Interviewer: The target is a YdhG-like domain-containing protein from the Terrabacteria group.

Target sequence: MEVTSKDIQAFLMTVEDKRKDDVLTLINMGKRLTKKEPKMWGTMVGFGKVHYRYKTGHEGDMFLFGFANRKQALTLYMSYDINQFDELKGLGTYKTGKGCLYIKKLSDINLDVLEKLIVKATNQLKNSDMITVVE

Starting minibinder: MLSDEEIEKAADLIILEAQRYGPAALGKEDPLTKEEMLRFLRKQAKKLFEKNGSEEDLKRVLKRLKKVV

In silico complex, binder last:
């Protein structure tokens, strides 16, 4: 997967008004929790960069934490299995896929719990023996 | 022949790739249907094993992916 060169300001101009505050909240949260500036990865906003290499030699780069402004929901990426984390119990109103967390609006969410979840999930990724932190 | 733990790690990696990049790789903005996701997962599993993998281990990863998705 490739990091694309896209202006974060251009991305922000595409966000519908009702979502702008939530998107800015997620950007500021990602910056604070990862200590990295946001970058565009296609249509996703990503924070940090890790390199993964599997035993067969398959390898690539991915962001550590990221999100997308999808039509149906804000989609957050932090884990291969978001459902393993007990923090979901106190998070609020959301949906999950296997590796995705879907949030319609952050007012439905306990942000302190969300921060704990992001930190825990991304620490799990950083501690994987397949993964090396690049930045 | 890979250990069960290594098979599980391969499945985890493929899920990380698919959930983050699957719709974009297929030219879509909406989430994939289950059928589309399974096709993408099979494609990525084949890539993971194309250099130094065995067909036996690929089948084990595919079985795991079908179970958890």
């Amino acid at each position: 997967m490739e990091v694309t060169s896209k202006d974060i300001q251009a991305f922000l101009m595409t966000v519908e008004d009702k979502r702008k505050d939530d998107v800015l909240t997620l950007i500021n949260m990602g910056k604070r929790l990862t200590k990295k500036e946001p970058k565009m990865w296609g249509t996703m906003v990503g924070f940090g960069k890790v390199h993964y290499r599997y035993k067969t030699g398959h390898e690539g780069d991915m962001f550590l934490f990221g999100f997308a402004n999808r039509k149906q929901a804000l989609t957050l990426y932090m884990s291969y299995d978001i459902n393993q984390f007990d923090e979901l119990k106190g998070l609020g109103t959301y949906k999950t896929g296997k590796g995705c967390l879907y949030i319609k609006k952050l007012s439905d969410i306990n942000l302190d719990v969300l921060e704990k979840l992001i930190v825990k999930a991304t620490n799990q990724l950083k501690n994987s023996d397949m993964i090396t932190v690049v930045e | 022949m890979l250990s069960d733990e290594e098979i599980e790690k391969a499945a985890d990696l493929i899920i990380l790739e698919a959930q983050r990049y699957g719709p974009a790789a297929l030219g879509k903005e909406d989430p994939l249907t289950k059928e589309e996701m399974l096709r993408f997962l099979r494609k990525q599993a084949k890539k993971l094993f194309e250099k130094n993998g065995s067909e036996e281990d690929l089948k084990r990863v595919l079985k795991r992916l079908k179970k958890v998705v």

Designer: Every structure and change in binding discussed here is a computed prediction, not an observation.

Interviewer: Does the binder mutation K51A improve binding, or is it a liability?

Designer: It's predicted to be a serious liability. The loop lysine only grazes target T56, yet with alanine the binder has no reliable placement. That faint contact doesn't explain the loss. The starting design remains the parent, which only an improvement replaces.

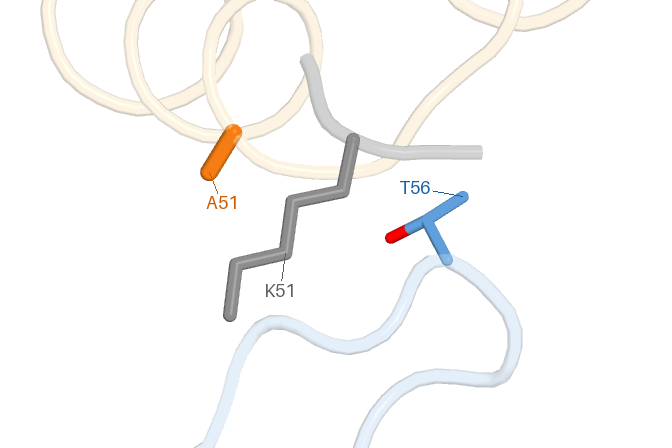
K51A is shown near target T56, with the old side chain gray, the new one orange and the target blue. In every panel, a dashed line is a polar contact in that particular model; the text follows the consensus of the predictions, so the two can differ.

Interviewer: Is binding lost with L16N?

Designer: Yes, predicted binding declines. Leucine in helix 1 nestles against target M62, S79, Y80 and L125, while asparagine keeps only Y80. A polar amide probably suits this largely hydrophobic patch poorly.

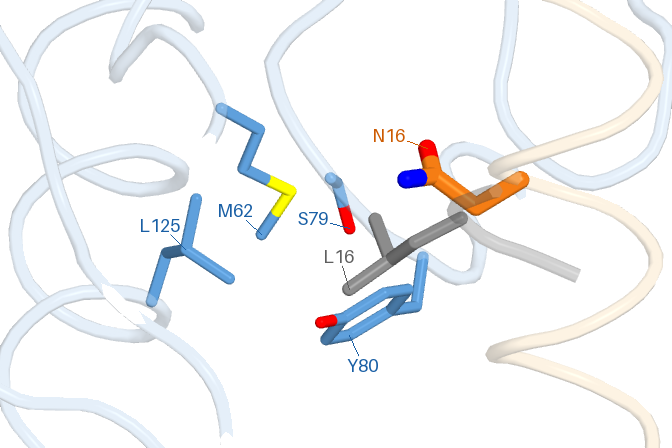
L16N is shown with target M62, S79, Y80 and L125.

Interviewer: Would E6D help or hurt the interaction with the target?

Designer: Neither, really, in the prediction. Both acids at this helix 1 position make a salt bridge to target K55 and a backbone hydrogen bond with target Y54, so the shorter one apparently suffices. The parent keeps E6.

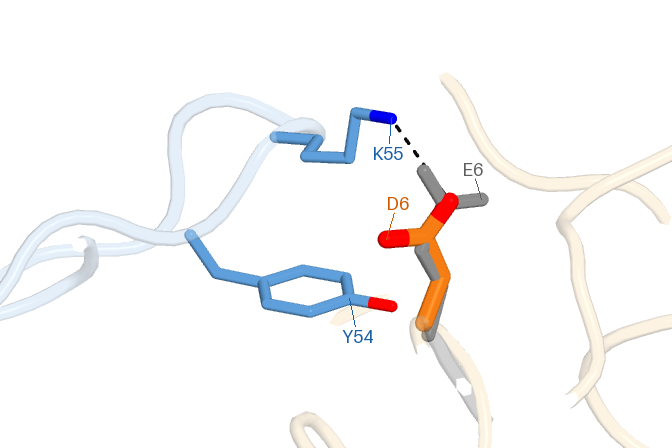
E6D is shown with target Y54 and K55.

Interviewer: Is E17S an improvement or a liability?

Designer: A major liability, as modelled. The helix 1 glutamate rests against target Y52 and hydrogen-bonds to both it and target H58. Serine yields no dependable complex, perhaps because it is too small to cover the tyrosine.

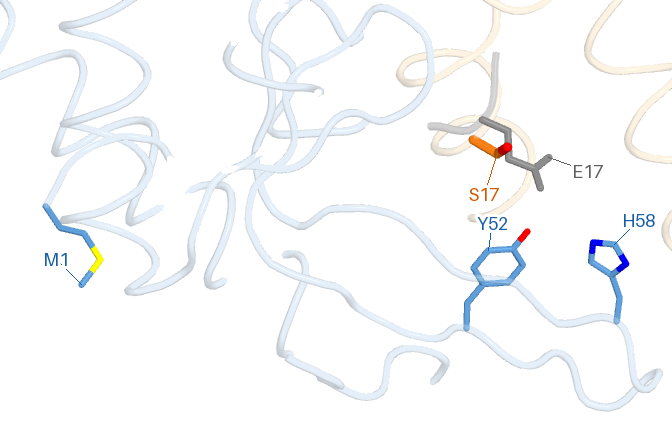
E17S is shown with target M1, Y52 and H58.

Interviewer: Do we lose binding with E29D?

Designer: No, it's predicted to hold. The loop glutamate skims target R70, whereas aspartate leans on target K71, and binder L13 picks up target Y54. These shifts bring no clear advantage, so E29 stays.

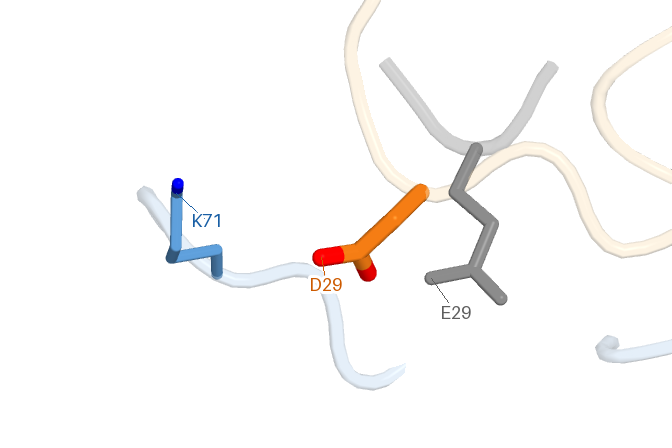
E29D is shown beside target K71.

Interviewer: Would G53P help or hurt?

Designer: It's expected to hurt badly. This loop glycine just brushes target T56, and proline leaves the binder's placement uncertain. The loop may need a backbone shape that proline's ring forbids.

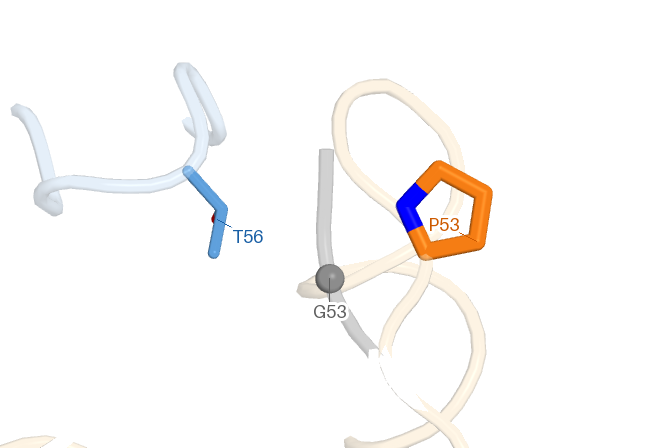
G53P is overlaid on the parent's pose near target T56.

Interviewer: Does L16Q improve binding, or is it a liability?

Designer: It's a large predicted liability. Leucine's fit against target M62, S79, Y80 and L125 gives way to no convincing arrangement. Amides of both lengths fare worse, suggesting that this site needs a nonpolar side chain.

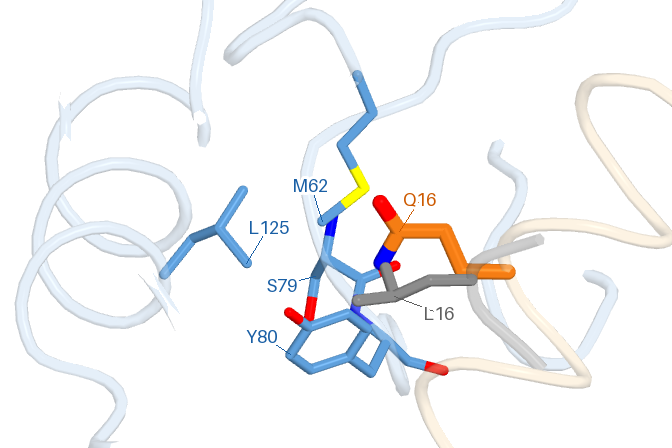
L16Q is shown with target M62, S79, Y80 and L125.

Interviewer: Is binding lost with F49R?

Designer: Yes, computed binding falls sharply. The helix 2 phenylalanine lies against target T56, and with arginine no trustworthy complex emerges. A flexible, charged chain may be a poor substitute for the ring's packing surface.

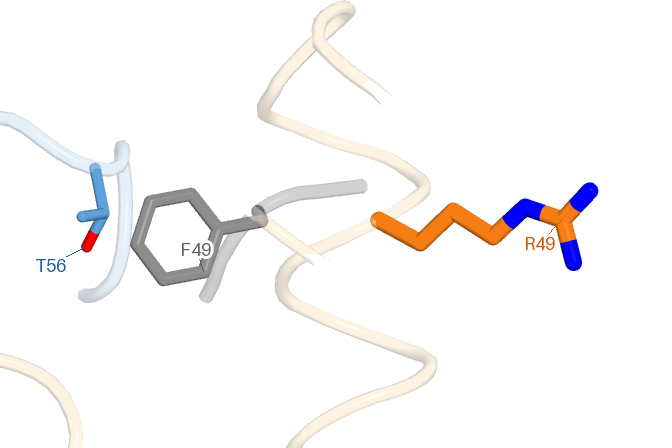
F49R is shown beside target T56.

Interviewer: Would K46E help or hurt the interaction?

Designer: Hurt, and greatly, by the prediction. Neither residue at this helix 2 position keeps a target contact, but binder L2, E6 and A10 lose theirs with target Y54. Binder L2 gains target K55 and L13 gains a backbone hydrogen bond with Y54, while binder E5 approaches the like-charged target D129. The harm appears indirect.

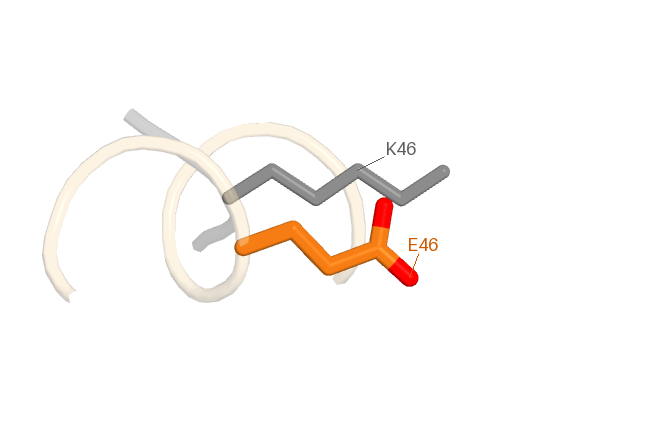
K46E is shown with no target residue close enough to draw.

Interviewer: Is Y21D an improvement or a liability?

Designer: A severe liability, as computed. The helix 1 tyrosine touches target M1, while aspartate has no lasting partner. Binder I15 also loses target Y80, and L16 loses target S79 and L125, so the ring may help seat the helix.

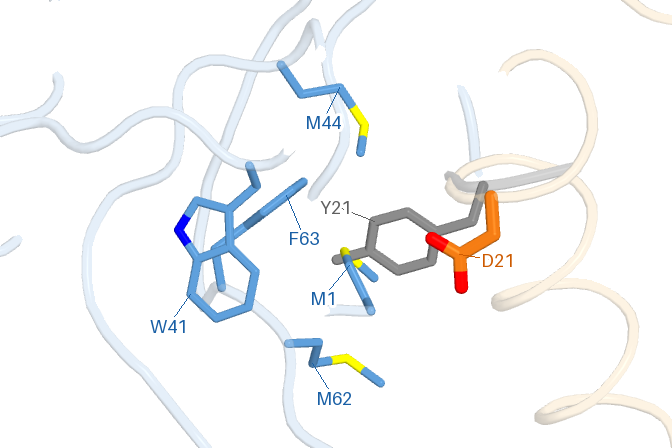
Y21D is shown with target M1, W41, M44, M62 and F63.

Interviewer: Is binding lost with E6K?

Designer: Yes, predicted binding drops steeply, with no well-defined complex. Lysine replaces the salt bridge to target K55 with likely repulsion. Since aspartate is tolerated, charge seems to matter more than length here.

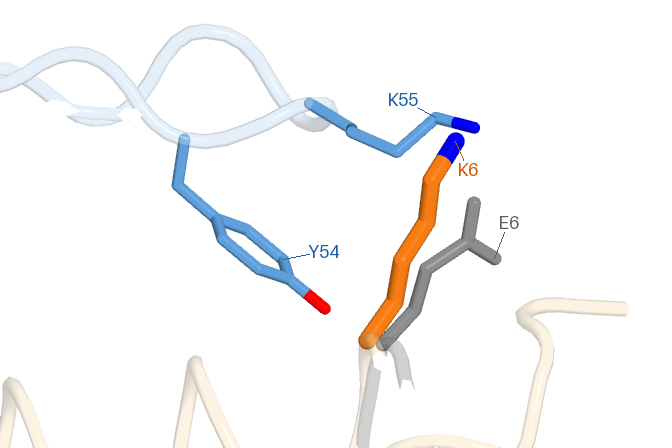
E6K is overlaid on the parent's pose near target Y54 and K55.

Interviewer: Would A10K help or hurt?

Designer: It's expected to hurt a great deal. The helix 1 alanine sits against target Y54, and the lysine version can't be placed reliably. There may be too little room for a long, charged side chain.

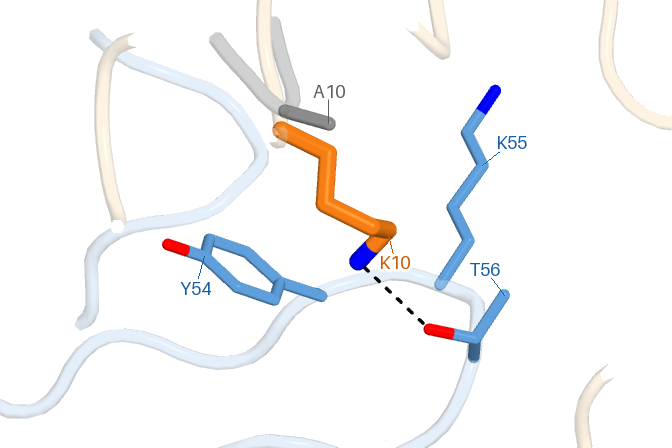
A10K is shown with target Y54, K55 and T56.

Interviewer: Does L48V improve binding, or is it a liability?

Designer: It greatly improves predicted binding, and this design becomes the parent. Like leucine, valine in helix 2 presses against target Y54 and H58 and makes a backbone hydrogen bond with target T56.

The differences lie elsewhere. Binder L13 now packs against target Y54 and takes over the backbone hydrogen bond from E6. Binder L2 moves from target Y54 to K55, and K9 loses target M130. The smaller side chain may let helix 1 settle differently around Y54.

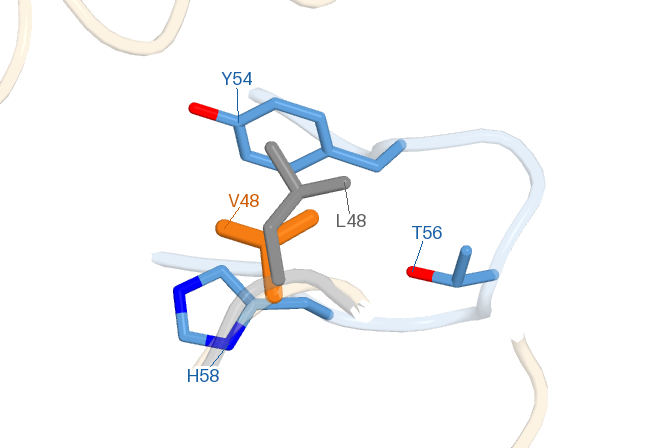
L48V is shown with target Y54, T56 and H58.

Interviewer: Is binding lost with E17V?

Designer: No, the prediction is a gain, and V17 joins V48 in the parent. Glutamate here packs against and hydrogen-bonds to target Y52 and Y54, while valine simply rests on Y52. Binder L13 gains target Y80, and Q19 gains target C100 and a hydrogen bond to the target's G99 backbone, though binder A10, L13 and I15 give up some contacts.

Hydrogen bonds at position 17 thus look dispensable. Valine may supply packing surface that serine lacks, although that comparison involves different parents.

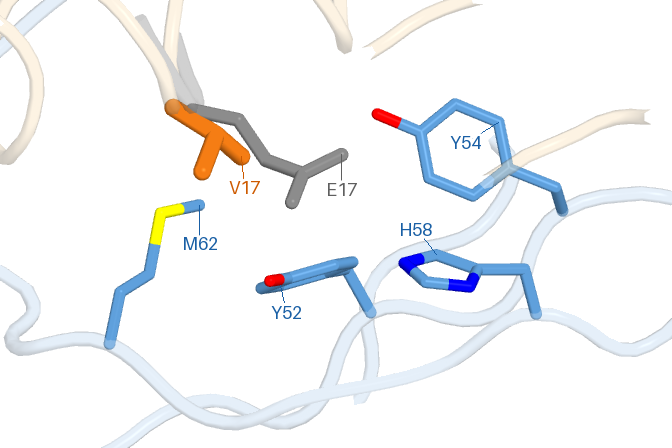
E17V is shown with target Y52, Y54, H58 and M62.

Interviewer: Would L16N help or hurt in this parent?

Designer: Hurt, severely, as modelled. Asparagine keeps target Y80 and adds a hydrogen bond to the target's S79 backbone, but loses target M62. Binder K9 and Q19 also stop packing against target D129 and C100, respectively. The new bond apparently can't repay the lost hydrophobic contact.

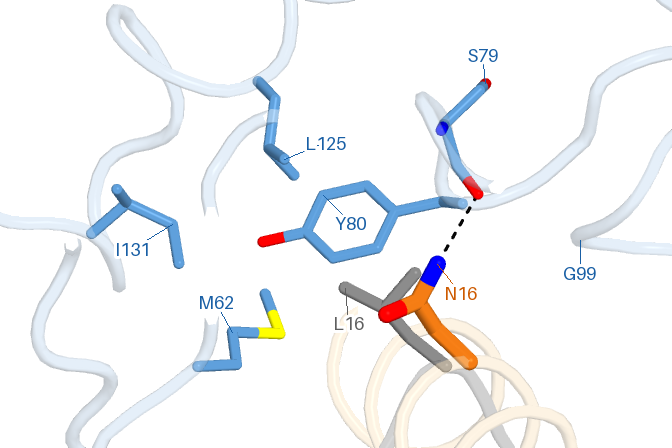
L16N is shown with target M62, S79, Y80, G99, L125 and I131.

Interviewer: Is N52G an improvement or a liability?

Designer: Neither; it's predicted to be neutral. The loop asparagine hydrogen-bonds to the backbone of target T56, which glycine hardly reaches. That bond seems to contribute little, and the parent keeps N52.

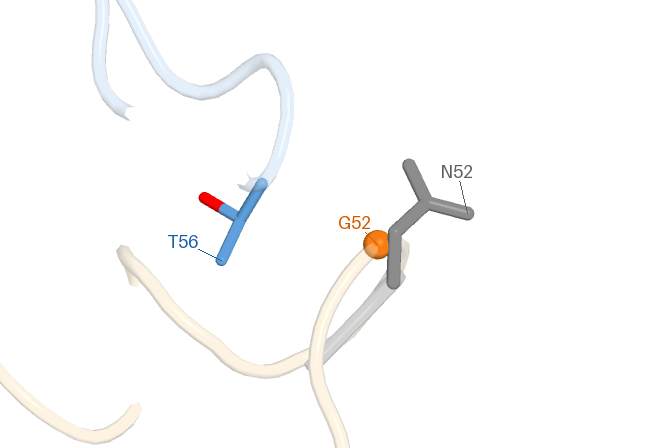
N52G is shown beside target T56.

Interviewer: Is binding lost with K51A in this parent?

Designer: No, computed binding is preserved, though the mutation isn't kept. Neither residue holds a target contact. The same change is very damaging in the starting design, so the improved interface may be more tolerant.

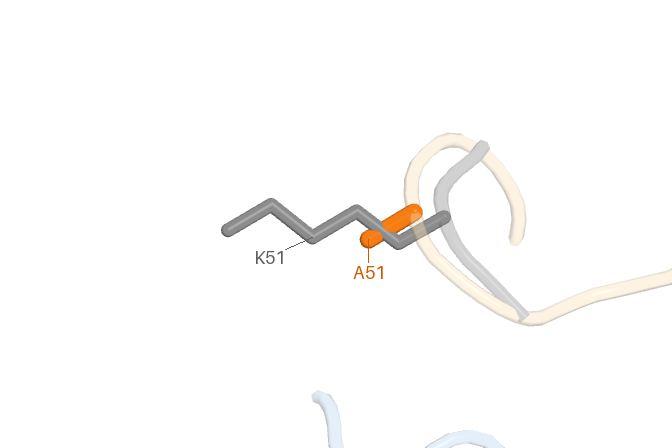
K51A is shown with no target residue close enough to draw.

Interviewer: Would E29N help or hurt the interaction?

Designer: Neither, really, as predicted. Glutamate lightly touches target R70 and K71, and asparagine does likewise while also grazing target N69. The charge seems unimportant, and the parent is unchanged.

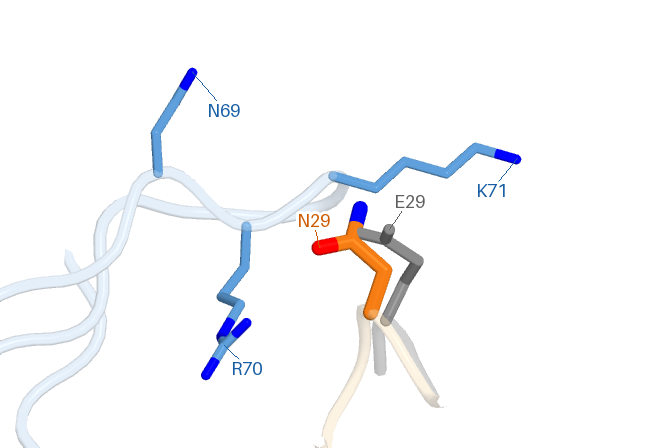
E29N is shown with target N69, R70 and K71.

Interviewer: Which design is best overall?

Designer: L48V+E17V, which has a confidently modelled interface and far better predicted binding than the start.

Its sequence: MLSDEEIEKAADLIILVAQRYGPAALGKEDPLTKEEMLRFLRKQAKKVFEKNGSEEDLKRVLKRLKKVV

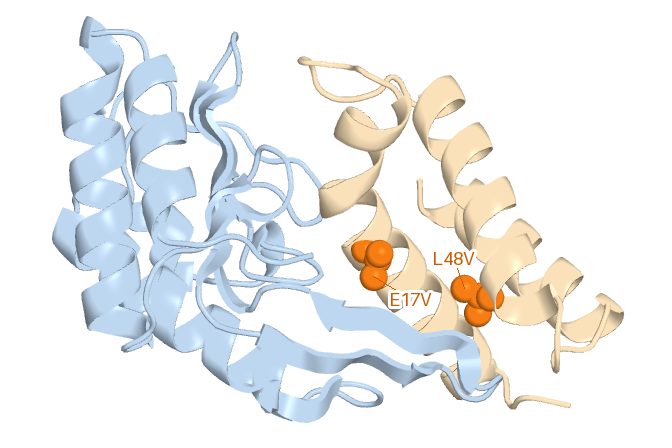
The final complex shows the target in pale blue and the binder in pale orange, with V17 and V48 as orange spheres.

Interviewer: What does this target want from a binder?

Designer: The predictions favor a hydrophobic face on helix 1, with L16 against target M62 and Y80, V17 against target Y52, and Y21 against target M44 and M62. Binder L13, Q19 and R20 add contacts, though no mutation tests them. Position 6 favors an acid facing target K55. On helix 2, valine is preferred to leucine at 48, beside target Y54 and H58, and phenylalanine to arginine at 49, beside target T56. Binder positions 29 and 52 appear more forgiving.

They disfavor amides at 16, serine at 17, aspartate at 21, lysine at 6 or 10, glutamate at 46 and proline at 53. Most of those warnings come from the starting design alone, and K51A shows that a mutation's predicted cost can depend on its parent.